A leucine juts from the helical surface of FlbT, a repressor of flagellar biosynthesis in Alphaproteobacteria, with prolines to one side and polar and charged side chains nearby. That surface was the target for a series of nanobody variants. Every structure and binding outcome here was computed, with nothing measured in the lab.

The target sequence: MKVYGIMPLKIVLRAGEKIAINQAVILNGGEKAELVLENKASILRERDIMSSKEADSPAKRIYFLVQMIYMFPEKESYYHQKFNQIVKQFVDAVPSSTPIVLEIGKCIIEGDVYSGLKKCRKLMKYEEEVLTHVTS

The starting nanobody: QVQLVESGGALVQPGGSLRLSCAASGFTLSSYIMSWYRQAPGKEREWVAAIDGDTGHTSYEDSVKGRFTISRDDARNTVYLQMNSLKPEDTAVYYCARIDFDDNYFKIYWGQGTQVTVSS

Numbering runs sequentially along each chain, without an antibody scheme. In the starting model, the binder's CDR3 loop reached from the central leucine, target L102, across to target H80, while CDR2 lay near target D92 and P95. Substitutions were always in the binder, and each variant was compared with the parent sequence, the best design up to that point.

The first variant was F101Y+N104G+F106R. Binder F101 had rested against target V87, K88 and V101, N104 had grazed the helix around target Q81, and F106 had lain on target H80, G105 and I109. In predicted binding, the variant was far inferior to the parent sequence. No reliable complex emerged, perhaps because polar groups had entered largely nonpolar contacts.

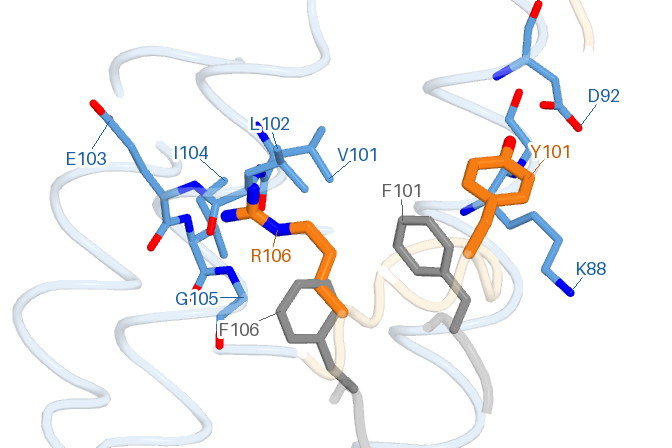
F106R and F101Y overlaid on the parent's pose near target K88, V101 and G105, with old side chains gray, new ones orange and target residues blue. Only one of the repeated predictions is pictured each time, with dashes for its possible hydrogen bonds; the description keeps to bonds found in a majority of the models.

D103P+Y105F changed an aspartate with no steady partner and a tyrosine that leaned on target H80 and made a backbone hydrogen bond to target N84. Predicted affinity went down. The binder could not be placed with confidence; proline may have restricted the loop, though the missing hydroxyl could also have mattered.

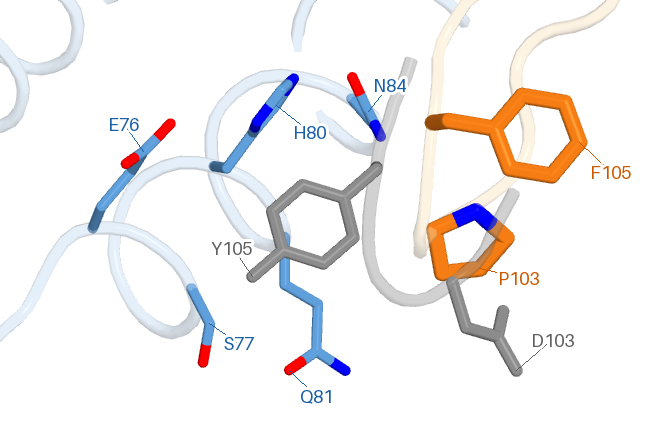
Y105F and D103P beside target E76, S77, H80 and N84.

I99M+N104L replaced the isoleucine touching target L102 and the asparagine skimming target Q81. The change hurt modelled binding badly. The new contacts were uncertain, but a flexible methionine might have fitted the leucine less snugly than a compact, branched isoleucine.

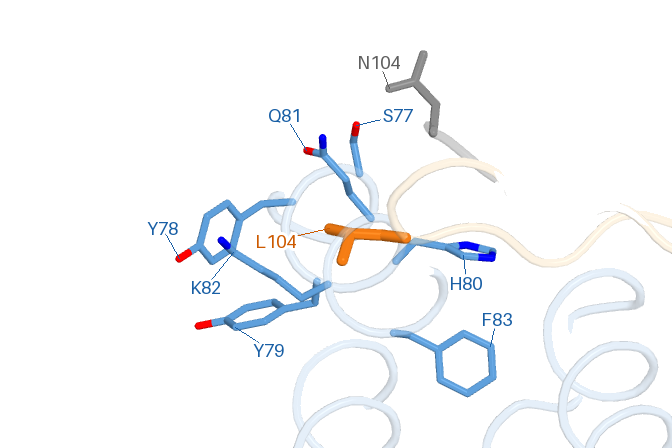
N104L on the parent's pose, near target S77, H80 and Q81.

I99V+F101I+D102L altered the contacts with target L102 and the V87/V101 patch, plus an aspartate with no steady partner. These substitutions left the expected affinity severely compromised. No dependable pose remained, and the smaller side chains at 99 and 101 plausibly left gaps.

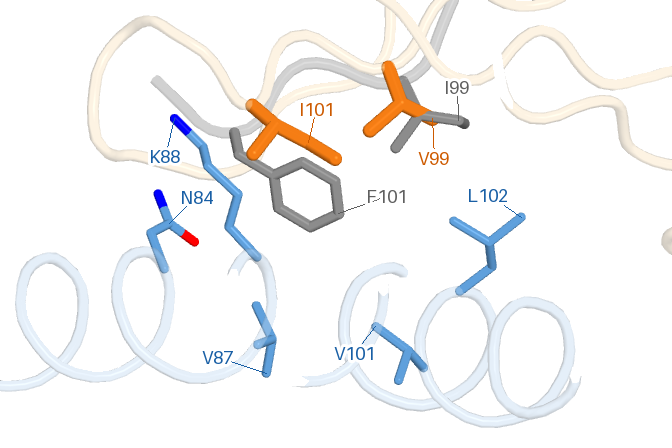
F101I and I99V on the parent's pose, facing target V87, V101 and L102.

In CDR2, D52N+D54K replaced two aspartates that had sat close to the similarly negative target D92. Computed binding went up, and this variant became the parent sequence. K54 formed a salt bridge with target D92 and N52 brushed target V91 and D92, although binder H57 let go of target S96. Trading repulsion for attraction was the likely reason, with neither substitution tested alone. In this model, binder D102 also paired with target K88.

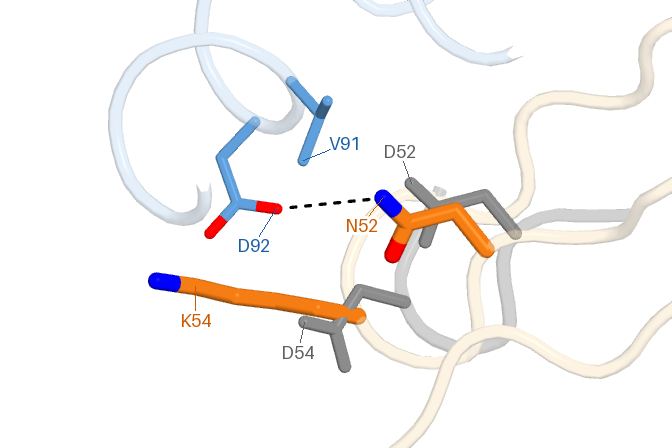
D54K and D52N next to target V91 and D92.

S59Q+I99D+F106L changed residues resting on target P99, L102 and the H80/I109 surface, respectively. Predicted affinity afterwards was sharply reduced. The model settled on no clear arrangement. Pressing an aspartate against a leucine would cost it its surrounding water, making I99D a reasonable suspect.

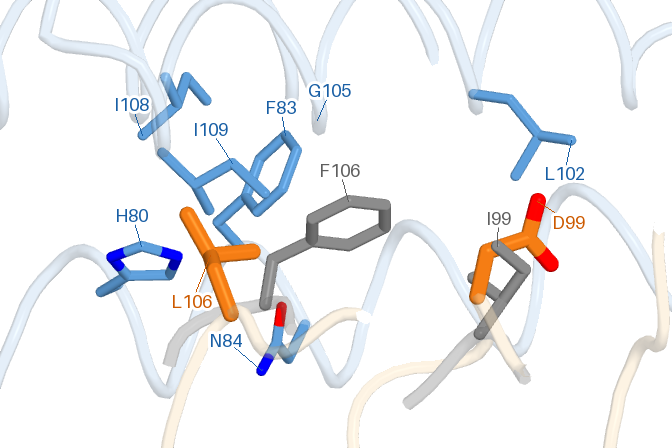
F106L and I99D on the parent's pose, near target H80, L102 and I109.

K54H+F101H+Y105M exchanged the lysine paired with target D92 and the rings lying on target V87 and H80. As a binder, the variant was predicted to be far inferior to the parent sequence. Its pose was unresolved. Histidine, mostly neutral yet polar, probably stood in poorly for both a charged lysine and a greasy phenylalanine.

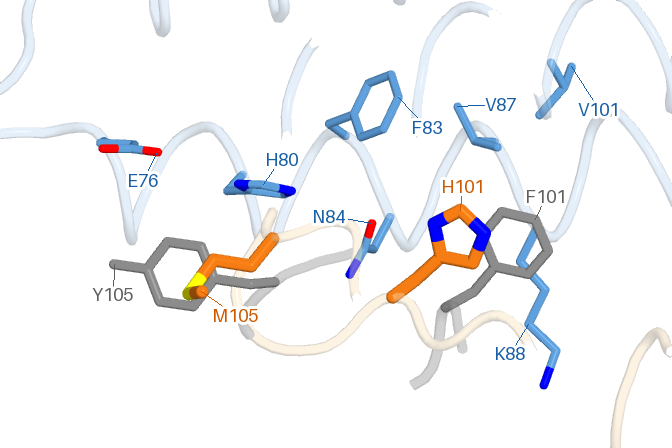
F101H and Y105M on the parent's pose, beside target E76, H80, V87 and V101.

F101Y+I108T added a hydroxyl to the ring against target V87 and V101 and shortened the isoleucine against target K106 and I109. Predicted affinity fell steeply. There was no trustworthy pose to inspect, but both substitutions brought polarity to places where hydrocarbon had made the contact.

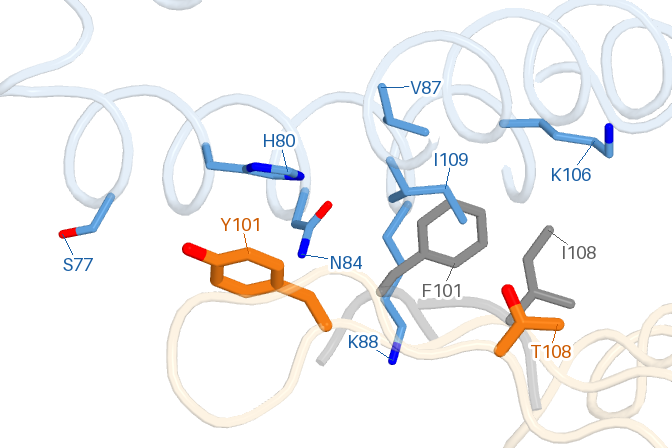
F101Y and I108T on the parent's pose, with target V87, K88, K106 and I109.

K54E+G56D+I108T reversed the charge facing target D92, replaced a glycine with no steady contact, and again altered the neighbor of target I109. The combination did heavy damage to computed binding. Although the complex was ill defined, the added CDR2 acids could have revived the repulsion with target D92.

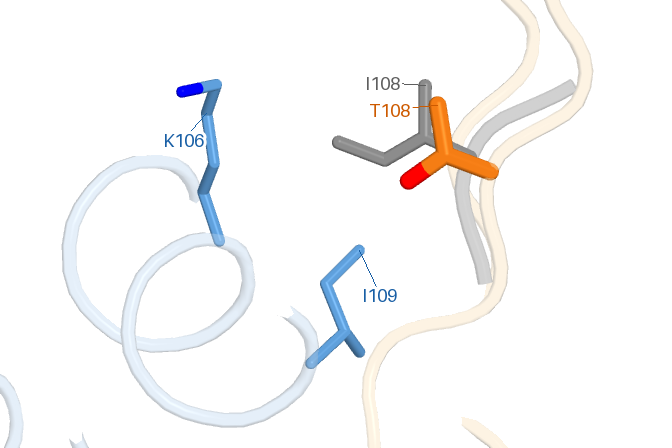
I108T on the parent's pose, next to target K106 and I109.

Y105H+F106V replaced the adjacent rings that both touched target H80, the tyrosine also reaching target E76 and S77. Together they gave a greatly weakened predicted affinity. No convincing placement was found. Reshaping this part of the loop may have unsettled it, but the blame could not be assigned to either position.

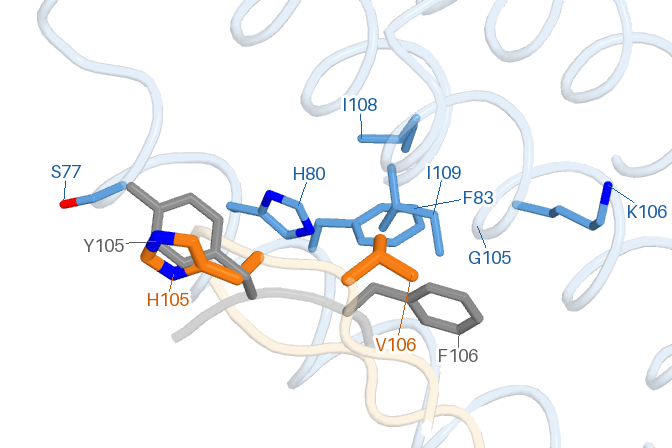
F106V and Y105H on the parent's pose, near target S77, H80 and I109.

T55F+I99W enlarged a threonine with no steady partner and the isoleucine on target L102. Modelled binding dropped a long way. F55 found no lasting contact, whereas W99 spread over target L102, G105, K106 and I109. Binder F106 gained target F83, but F101 lost target V101, Y105 lost its backbone bond to target N84, and I108 left target K106. The tryptophan seemed to have won its extra contacts by disturbing its neighbors.

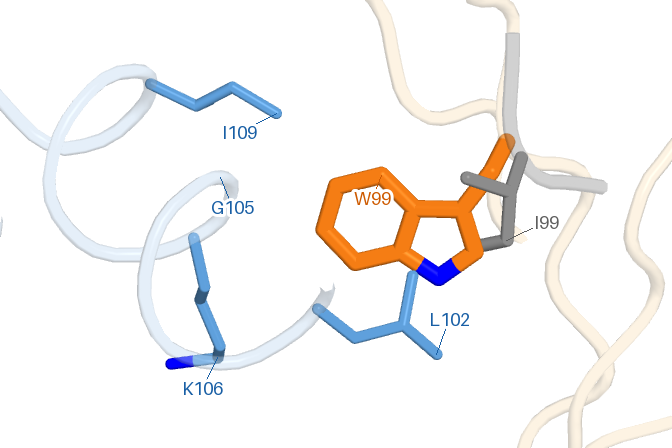
I99W among target L102, G105, K106 and I109.

N104G+I108T removed a side chain that had only skimmed target S77, H80, Q81 and N84, and changed the one against target K106 and I109. Expected affinity was much reduced, with no secure pose. Every variant carrying I108T had fared poorly, suggesting a preference for a hydrophobic residue there, though it never appeared alone.

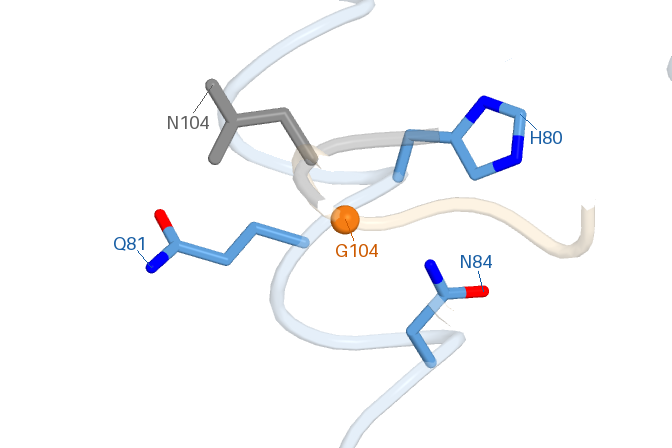
N104G on the parent's pose, beside target H80, Q81 and N84.

S35Y+F101L+D102K changed a serine just within reach of target L102, the ring on target V87 and V101, and the aspartate paired with target K88. The result was computed to bind far less well than the parent sequence. Its contacts could not be established. Crowding by tyrosine, loss of the ring and repulsion between lysines were all plausible causes.

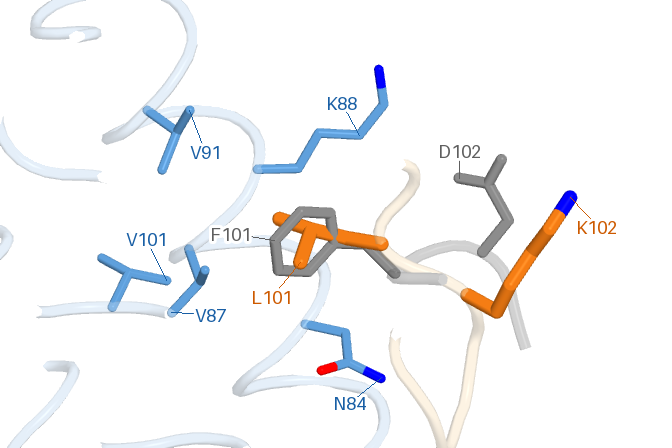
F101L and D102K near target N84, V87, K88 and V101.

S59V+F106Q swapped the serine on target P99 and the phenylalanine spanning target H80, L102, G105 and I109. Predicted affinity plunged. With no stable placement to examine, the contacts offered no explanation.

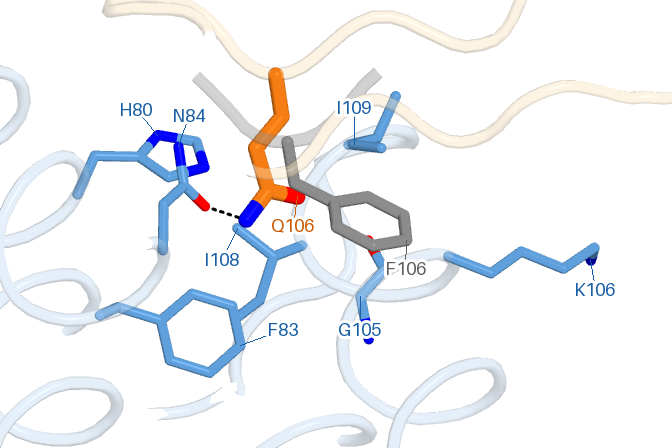
F106Q among target H80, F83, N84 and I109.

I33H+H57I changed a CDR1 isoleucine lightly touching target V91 and T98 and a CDR2 histidine resting on target P95. This exchange was very harmful to modelled binding, and the pose became uncertain. Rings often stack well on proline, so losing H57 may have mattered, as might the added polarity at 33.

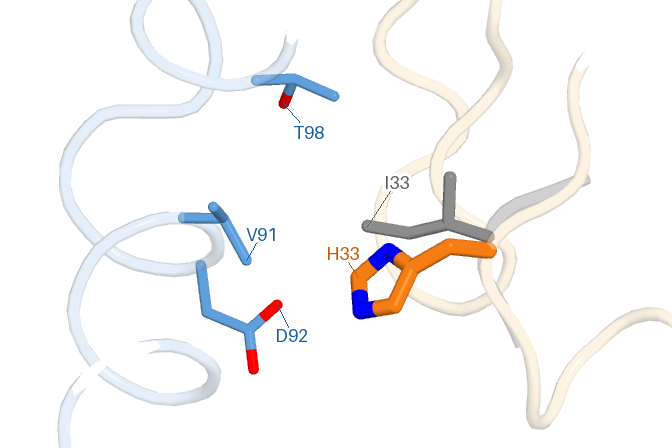
I33H on the parent's pose, near target V91, D92 and T98.

D102Y+F106T replaced the acidic partner of target K88 and the ring between target H80 and I109. The pair left predicted affinity deeply compromised. The model gave no firm geometry, but tyrosine could not have kept the salt bridge, which perhaps contributed.

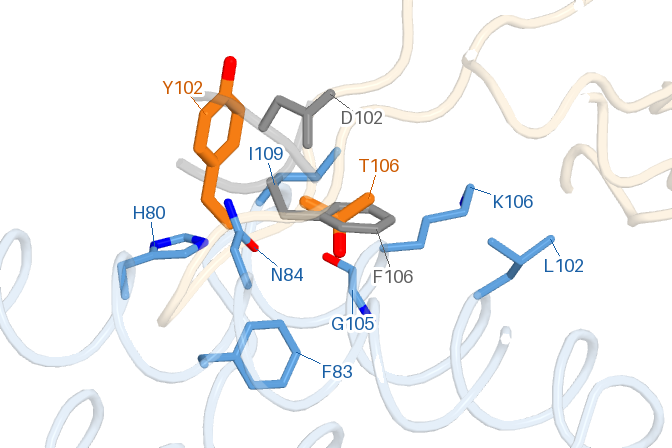
F106T and D102Y on the parent's pose, with target H80, N84, L102 and I109.

T55N+D103G+F106S changed a threonine with no steady contact, an aspartate sharing a backbone hydrogen bond with target N84, and that same ring. Computed binding rose, and this variant became the parent sequence. S106 kept the backbone bond to target H80 and the contact with target I109, while adding hydrogen bonds to target H80 and N84. G103 retained its backbone bond, and N55 grazed target P95.

Elsewhere, binder F101 gained packing against target F83 and N84, and I33 against target L102. In exchange, F101 and Y105 lost their backbone bonds to target N84, and I108 lost target K106. A small serine and a flexible glycine may together have let the loop settle closer, though no single substitution could be credited.

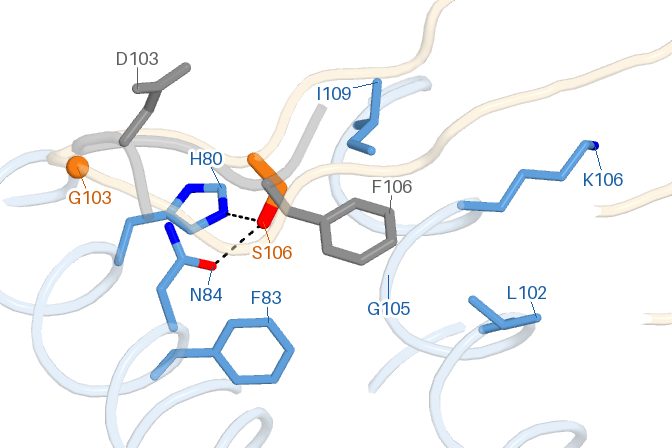
F106S and D103G beside target H80, F83, N84 and I109.

G103T+S106L enlarged the glycine bonded to target N84 and the serine bonded to target H80 and N84. Predicted affinity was greatly reduced, and no credible pose resulted. Leucine could not supply serine's side-chain hydrogen bonds, and threonine may have resisted a backbone shape that glycine allowed.

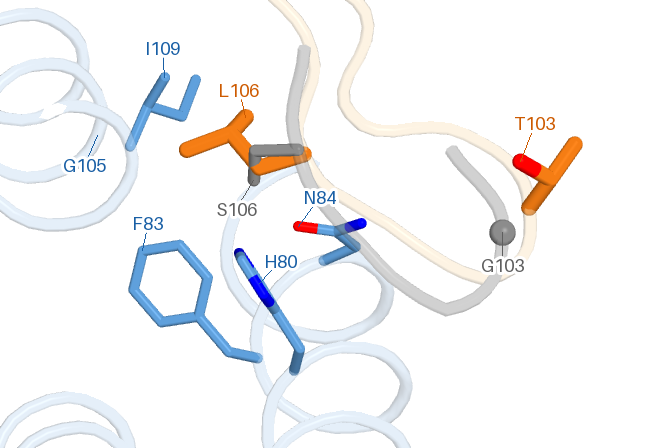
S106L and G103T near target H80, F83, N84 and I109.

The best design overall carried D52N+D54K+T55N+D103G+F106S. It had a confidently modelled interface and was predicted to bind far better than the starting nanobody.

Its sequence: QVQLVESGGALVQPGGSLRLSCAASGFTLSSYIMSWYRQAPGKEREWVAAINGKNGHTSYEDSVKGRFTISRDDARNTVYLQMNSLKPEDTAVYYCARIDFDGNYSKIYWGQGTQVTVSS

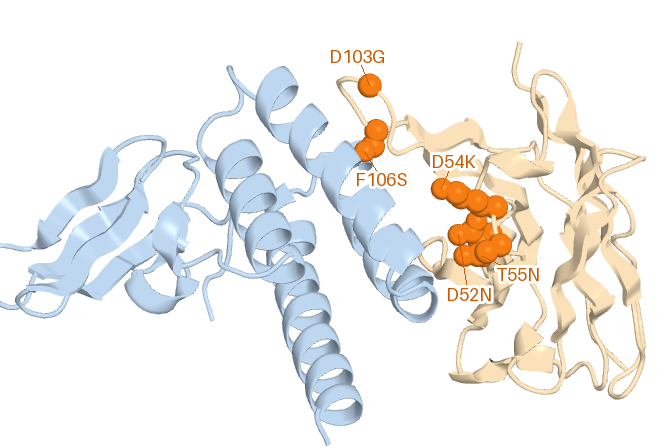
The whole final complex, with the target pale blue, the binder pale orange and side chains that differ from the start as orange spheres.

The predictions favored a hydrophobic center of closely matched size: binder F101 against target F83, V87 and V101, binder I33, W47 and I99 around target L102, and binder I108 on target I109. Around it, binder Y37 and W110 rested on target K106, H57 on target P95, and Y105 on target H80. They also favored complementary charges, with a neutral 52 and a positive 54 facing target D92, and an acidic 102 facing target K88. Near target H80 and N84, the preferred combination was glycine at binder 103 with a small, hydrogen-bonding serine at 106.

The things to avoid, by these predictions, were acids near target D92, bulk or charge at binder 99, replacements for F101, and added polarity at binder 108. At binder 106, every replacement tried other than serine, even threonine, belonged to a poorer variant. Because substitutions always came in groups, these preferences were better supported as combinations than as rules for single positions.